How can a small protein grip a surface made largely of oily side chains and bare backbone? That is the problem posed by this site on an OsmC family protein from Eubacteriales Family XIII. Incertae Sedis. The site is mostly helical, and it mixes flexible methionines with prolines, glycines, a tyrosine and a few polar amides. The binder is a miniprotein of 93 residues. All the structures and effects described here come from a structural model, so they are plausible predictions that no experiment has checked.

Target sequence: MISTFNAKVSRLSDGLQVEAQSRGFKVLMDEPVEGGGTDKGMNPVELLLSSYGGCLTILAAMMAPGYQVELEECFAELEGDLDLDEGSEYNGFQEIRVTFHVKSSSPEENVKNLVQGIEAGCPIGNTLKGKVNIKFNDIVFE

Starting binder sequence: DDVEDYEYIVKILYFDKEGNAEHLLNFVEAMVKMLNDLGYDVLLDYDYDEEEKILYAEVGFNAEDVMEGFLFQLYFFLLMFGIENVEVSVKVN

Co-folded model of the target and the binder:
């Protein structure tokens, strides 16, 4: 069964602030001041990394009981490299690195199995690693 | 309470050849607890046949969208953990 998820992203002003909405929830995106923004929100690159980390961390919490893991602390640190030099031939991520932090009294093998499972099973991670068809529909002129 | 009093019953039959019944049951129990903590009315009933190594589990729901969310997470867990020899069906009362 295929489920469809939606988002609407709108420019808020003449500047660089944009607002994303989904299911009535809102996220502000911006750029740092030196990048021409007002430094009032994460930029899109940071939000992409945050979304991936969010997927991993939510899955850890949800799946832990099935793996017989009690999570006392759980967070992910993410880094991503972009080549933004003028002559660059590819401006997508060169590499994304994830460090997953777990504090648990449960057996280390159970924790390792959980982390392997969420790494392999995370839909955001699989989207970033795989081929997704991006279709750009016709422009709607208002 | 009896799962047969619910509008939808998810039936899980697991032939526990790999010794994973406790892992599956812990997941299902955690999901049912989480749904009930959020105010949904969900009932788990299960039995484990030690002689045949078969887990029989039933989960009762009164809201179809809640049941569908449970099924999505269940199939996701089965895939991630690598559980095979499981049959999942839905009975509508």
């Amino acid at each position: 069964m295929i489920s469809t998820f939606n988002a609407k992203v709108s420019r808020l002003s003449d500047g660089l602030q944009v607002e994303a909405q989904s299911r009535g929830f809102k996220v502000l995106m911006d750029e740092p001041v030196e990048g021409g923004g007002t430094d009032k929100g994460m930029n899109p690159v940071e939000l992409l990394l945050s979304s991936y980390g969010g997927c991993l961390t939510i899955l850890a919490a949800m799946m832990a009981p099935g793996y017989q893991v009690e999570l006392e602390e759980c967070f992910a640190e993410l880094e991503g490299d972009l080549d933004l030099d003028e002559g660059s031939e590819y401006n997508g991520f060169q590499e994304i690195r994830v460090t997953f932090h777990v504090k648990s009294s449960s057996p280390e093998e159970n924790v390792k199995n959980l982390v392997q499972g969420i790494e392999a099973g995370c839909p955001i991670g699989n989207t970033l690693k795989g081929k997704v068809n991006i279709k750009f529909n016709d422009i709607v002129f208002e | 309470d009896d799962v047969e009093d619910y509008e939808y019953i998810v039936k899980i039959l697991y032939f526990d050849k790999e010794g994973n019944a406790e892992h599956l049951l812990n997941f299902v129990e955690a999901m049912v607890k989480m749904l009930n903590d959020l105010g949904y009315d969900v009932l788990l009933d299960y039995d484990y046949d030690e002689e045949e190594k078969i887990l029989y589990a039933e989960v009762g729901f009164n809201a179809e969208d809640v049941m569908e969310g449970f099924l999505f997470q269940l199939y996701f867990f089965l895939l991630m953990f690598g559980i095979e020899n499981v049959e999942v069906s839905v009975k509508v009362n």

The model cannot place the starting binder on the target with confidence. The first design makes two replacements in it, H23F in helix 1 and F81K in helix 2, and comes out behind in the prediction. One removes a side chain capable of hydrogen bonding, and the other puts a charge where a hydrophobic ring was. Neither binder has a reliable placement, so contacts cannot explain the result.

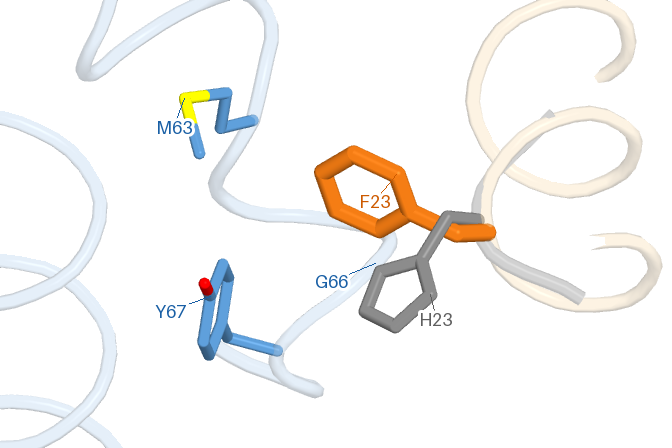
H23F near target M63, G66 and Y67, with the old binder laid onto the new pose, the old side chain gray, the new one orange and target residues blue. In every panel, a dashed line is a polar contact in that particular model; the text follows the consensus of the predictions, so the two can differ.

H23M, made alone in the starting binder, is predicted to impair binding. The placement is still uncertain, but the result suggests that histidine offers something a flexible, nonpolar side chain lacks.

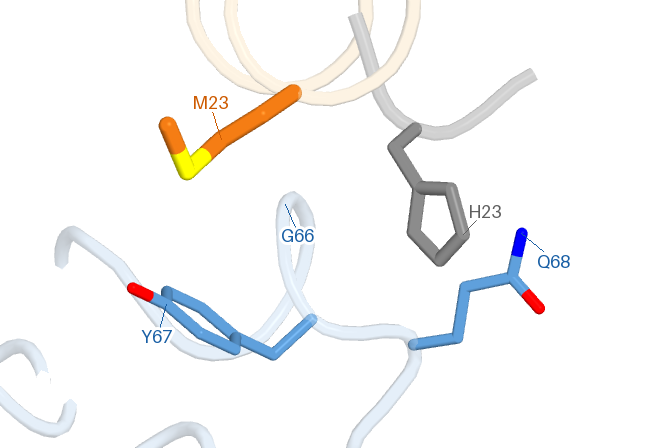
H23M with target G66, Y67 and Q68.

Pairing N26R in helix 1 with F81D gives a design that is inferior to the start by the score. Both replacements add a charge, which is costly to bury, but there are no trustworthy contacts to show which matters.

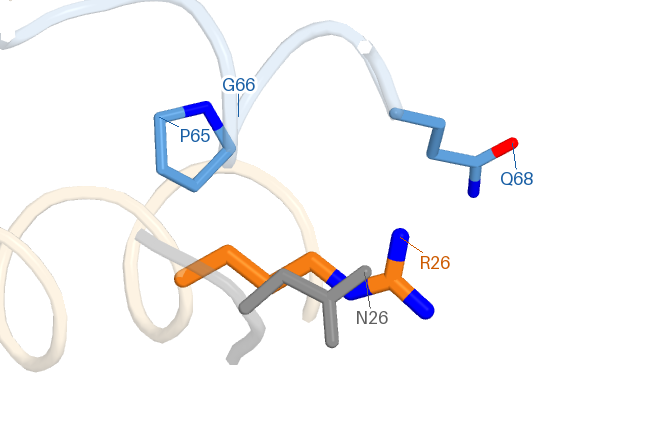
N26R beside target P65, G66 and Q68.

F76I, in helix 2, outperforms the start in silico. The binder now takes a definite position, with I76 resting against target L59, M63 and P123. Isoleucine is hydrophobic like phenylalanine but more compact, and it probably fits this nonpolar patch where the ring does not. This becomes the best design so far, and I76 is carried forward.

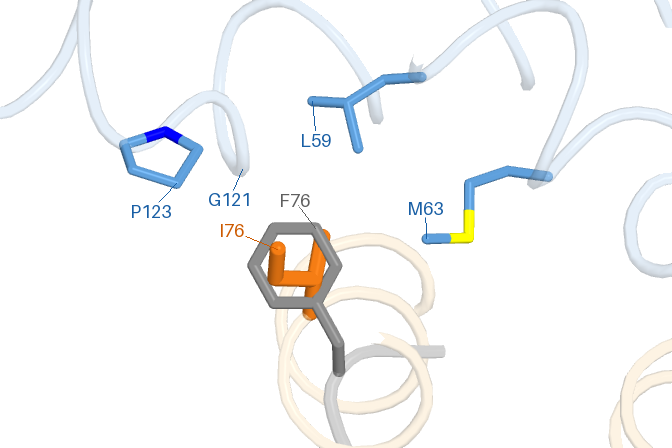
F76I among target L59, M63, G121 and P123.

Adding H23N and F81K is predicted to weaken binding greatly. In the best design so far, binder H23 hydrogen-bonds to the backbone of target G66 and lies against target Q68. Binder F81 leans on target Y67 and also makes a backbone hydrogen bond with it. After the replacements, the model loses its confidence in the complex. Asparagine may be too short for the histidine's role, and lysine may suit the tyrosine poorly, but their effects cannot be separated.

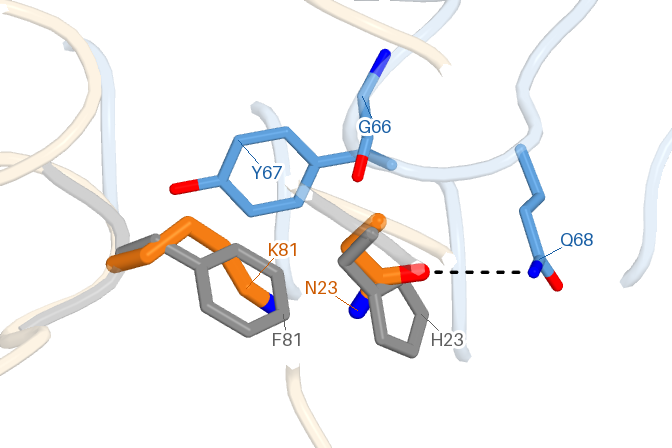
H23N and F81K with target G66, Y67 and Q68.

M31R, in helix 1, leaves the prediction about level. Binder M31 touches target M62, and arginine keeps that contact, presumably through the hydrocarbon part of its chain while the charged tip stays in water. Elsewhere, binder Q73 loses contact with target M63. With no net gain, M31 stays.

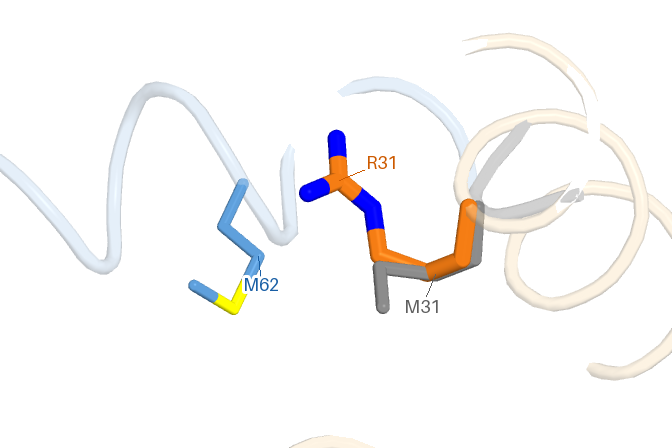
M31R next to target M62.

The design with F77V, in helix 2, falls far behind in the prediction. Binder F77 spans target M63, G66 and Y67, whereas the valine variant has no dependable placement. Glycine leaves room for a broad ring to approach the backbone, and valine is probably too short to cover the same surface.

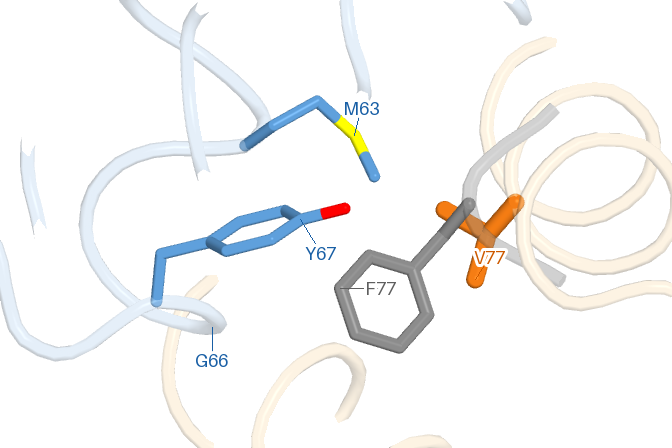
F77V facing target M63, G66 and Y67.

F81M makes no appreciable difference by the score. Methionine preserves both the packing against target Y67 and the backbone hydrogen bond with it. An aromatic ring therefore seems dispensable here if another sizeable nonpolar group takes its place. The best design so far keeps F81.

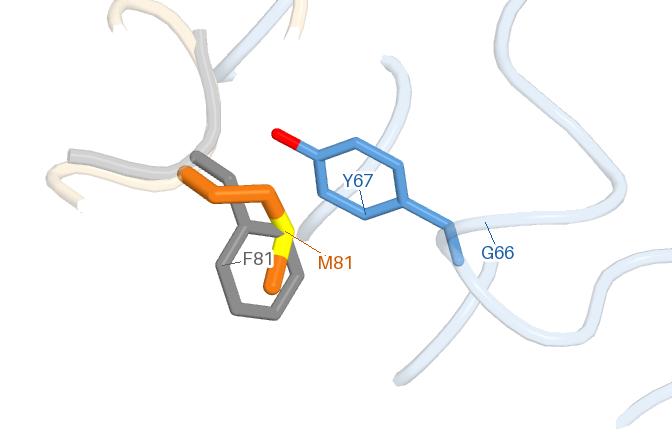
F81M alongside target G66 and Y67.

F27I, in helix 1, underperforms badly in silico. Binder F27 sits against target M63, and with isoleucine the binding position becomes uncertain. The same exchange helps at binder position 76, so residue type alone is a poor guide. Position 27 probably needs the ring's reach, either to meet the methionine or to support the binder's own fold.

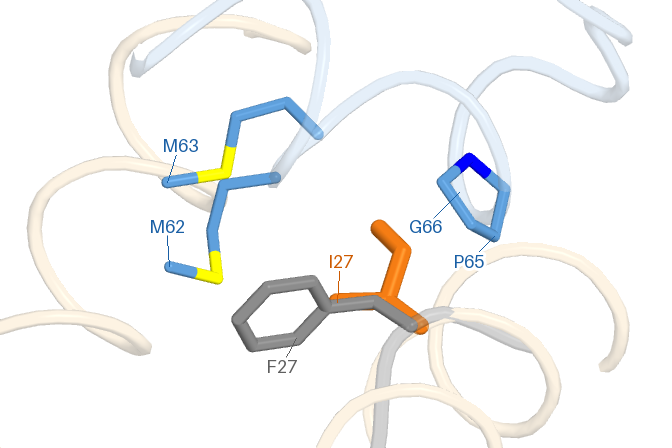
F27I near target M62, M63, P65 and G66, with the variant laid onto the earlier design's pose.

E68F, in helix 2, is predicted to impair binding. Binder E68 only grazes target M1, and the phenylalanine variant cannot be placed reliably. So faint a contact does not explain the loss, though a large hydrophobic group near a methionine is evidently no guarantee of a better interface.

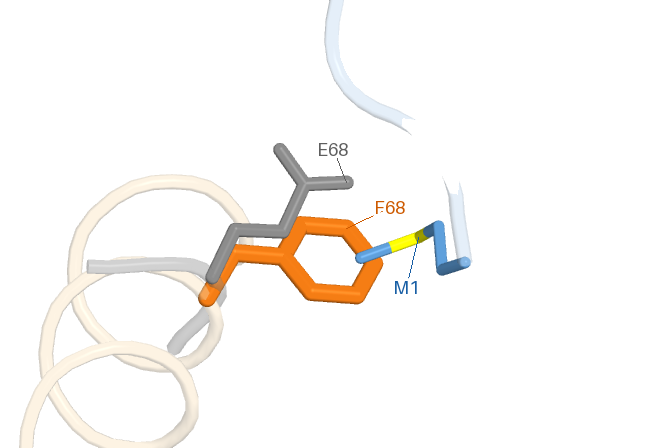
E68F and target M1.

With M34L, in helix 1, the design roughly ties the best design so far. Binder M34 reaches target M62, while the shorter, branched leucine makes no lasting contact with the target. Binder Q73 also parts from target M63. These contacts appear to contribute little in this setting, and the replacement is not kept.

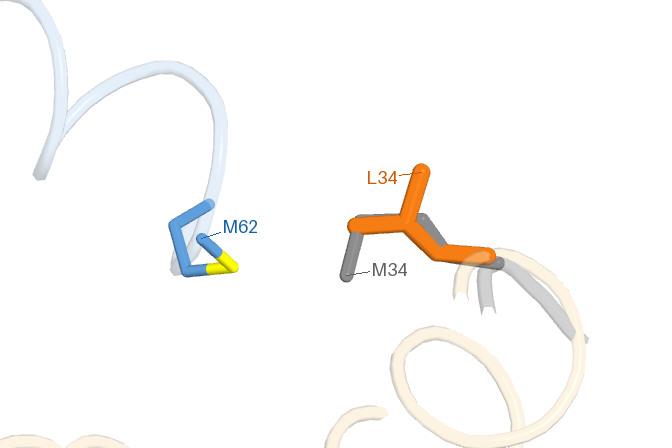
M34L near target M62.

M31E is far inferior by the score. Where methionine meets target M62, glutamate leaves the model unsure how the proteins fit together. Arginine is tolerated at this position, so charge as such is unlikely to be the problem. Glutamate's negative sign may be at fault, or its shorter chain may hold the charge too near the nonpolar contact.

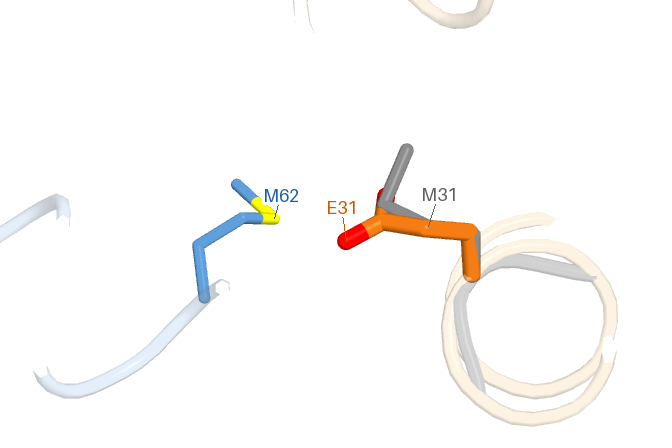
M31E by target M62, with the variant laid onto the earlier design's pose.

Together, F77A and L79K come out behind in the prediction. Alanine removes the ring that covers target M63, G66 and Y67, while lysine replaces a leucine that merely brushes target G121 and N126. No convincing complex results. The earlier valine result makes the missing ring a reasonable suspect, but a cost from lysine cannot be excluded.

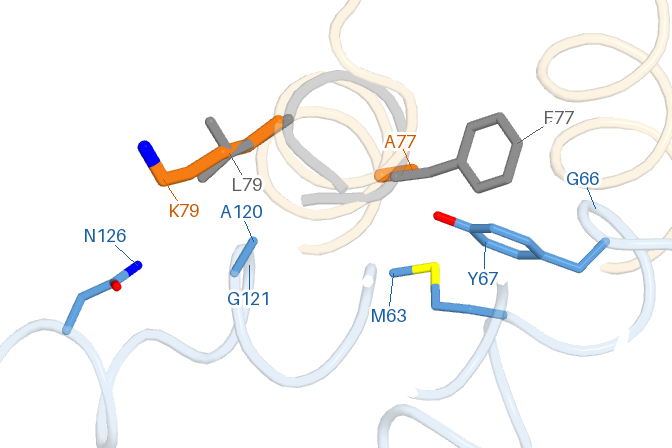
F77A and L79K with target M63, G66, Y67, A120, G121 and N126.

The combination of N26R and F27T is predicted to weaken binding sharply. Binder N26 skims target P65, G66 and Q68, and binder F27 meets target M63, but the new design has no settled position. Losing the ring could account for this, as F27I suggests, although arginine is never tested alone at position 26 and may share the responsibility.

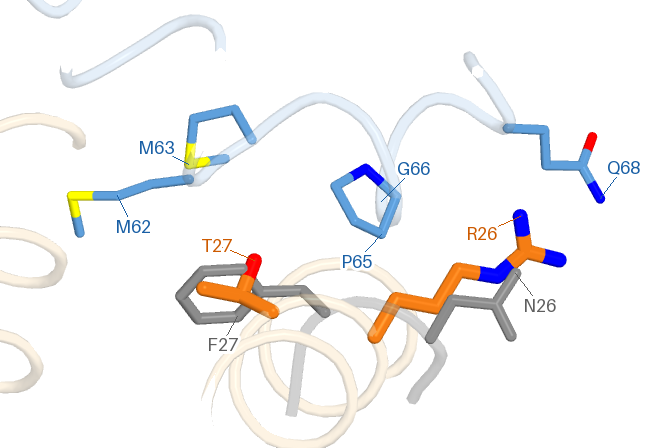
N26R and F27T opposite target M62, M63, P65, G66 and Q68.

N26H alone underperforms the best design so far in silico. Although the asparagine lies only lightly against target P65, G66 and Q68, replacing it makes the placement unreliable. A bulkier side chain may crowd this edge, but the contacts are too slight to establish that.

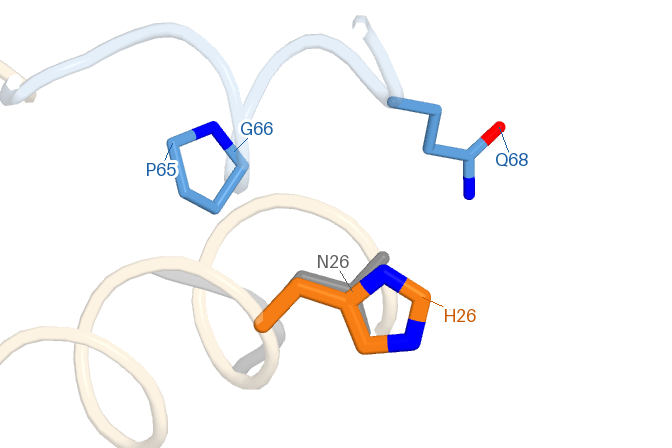
N26H beside target P65, G66 and Q68.

E22D in helix 1 and L79I in helix 2 together leave predicted binding essentially unchanged. Either acid at binder position 22 just reaches target Q68. At position 79, a glancing contact with target G121 and N126 becomes one with target A120 and G121. Both replacements conserve the chemistry of a peripheral residue, which probably explains the tie, and neither is retained.

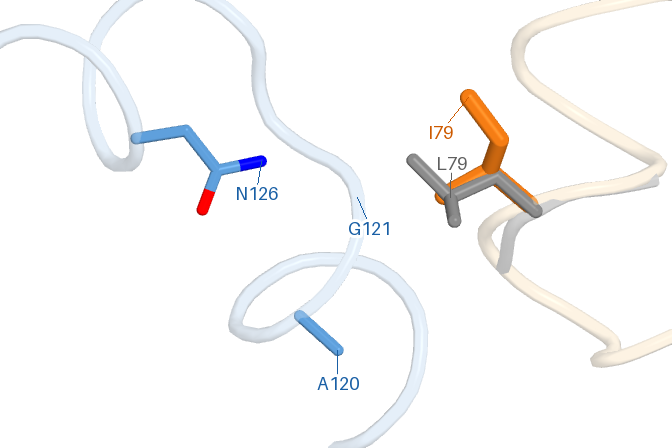
L79I near target A120, G121 and N126.

Q73Y, in helix 2, is predicted to strengthen binding greatly. Glutamine contacts target M62 and M63, and tyrosine keeps both while extending to target L59. These three side chains form a hydrophobic patch, which probably suits a broad aromatic face better than a polar amide, especially as methionine sulfur interacts favorably with aromatic rings. The best design so far now carries Y73 and I76.

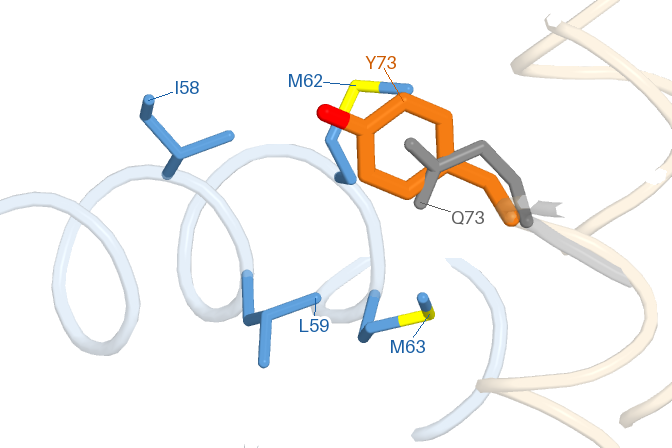
Q73Y with target I58, L59, M62 and M63.

Adding N20D in a loop and M80G in helix 2 puts the design far ahead in the prediction. Binder residue 20 has no persistent target contact in either form. Binder M80 touches target M63, Y67, G117, I118 and G121, and glycine gives up all that packing while keeping the backbone hydrogen bond with Y67. Meanwhile, binder I76 gains a contact with target G121. The methionine may act as a wedge whose removal lets the helix settle closer, although aspartate could also help through charge or loop shape. Neither replacement is tested alone, and both join the best design so far.

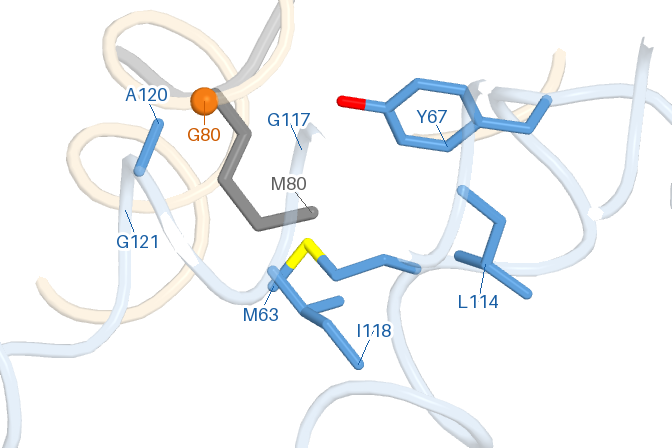
M80G amid target M63, Y67, L114, G117, I118, A120 and G121.

On this background, H23R is inferior by a wide margin in the score. Arginine still touches target G66, but it loses the histidine's hydrogen bond to that backbone and its contact with target Q68. Binder Y73 also loses touch with target M63. Arginine can donate hydrogen bonds too, so histidine's advantage probably lies in its length and geometry, which fits the poorer designs containing phenylalanine, methionine or asparagine here. H23 stays.

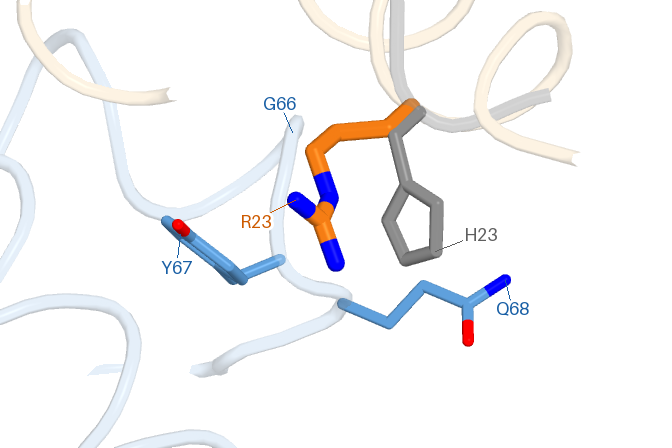
H23R with target G66, Y67 and Q68.

The best design overall carries N20D, Q73Y, F76I and M80G. It is far superior to the start by the score, and its interface is predicted with confidence.

Its sequence: DDVEDYEYIVKILYFDKEGDAEHLLNFVEAMVKMLNDLGYDVLLDYDYDEEEKILYAEVGFNAEDVMEGFLFYLYIFLLGFGIENVEVSVKVN

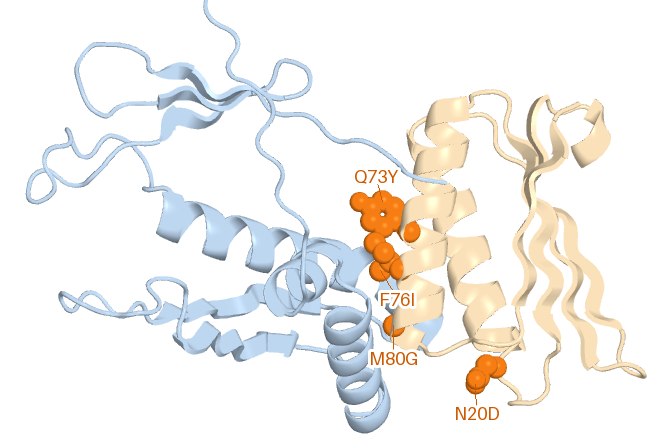
The whole final complex, with the target pale blue, the binder pale orange and the side chains that differ from the start as orange spheres.

For this target, the predictions favor two binder helices that cover the hydrophobic patch around target L59, M62 and M63 with closely fitted side chains. They favor aromatic rings at binder positions 27, 73 and 77, all meeting target M63, and a compact isoleucine at position 76 against target L59, M63, G121 and P123. At the polar edge, they favor histidine at binder position 23, hydrogen-bonded to the backbone of target G66.

Binder positions 80 and 81 make backbone hydrogen bonds with target Y67. Glycine is favored at 80, at least in company with binder D20, while phenylalanine or methionine serves at 81. Binder A30 against target P65, binder M31 and M34 against target M62, and binder L79 against target G121 complete the interface, with some latitude at positions 31, 34 and 79.

In the binder, the predictions argue against shrinking the rings at 27 and 77, replacing H23, or using phenylalanine at 68 or 76, glutamate at 31 or histidine at 26. Charges at 26, 79 and 81 also deserve caution, though they appear only in paired replacements. Above all, the predictions favor matching each side chain's size and shape to its place on the target over simply adding hydrophobic bulk.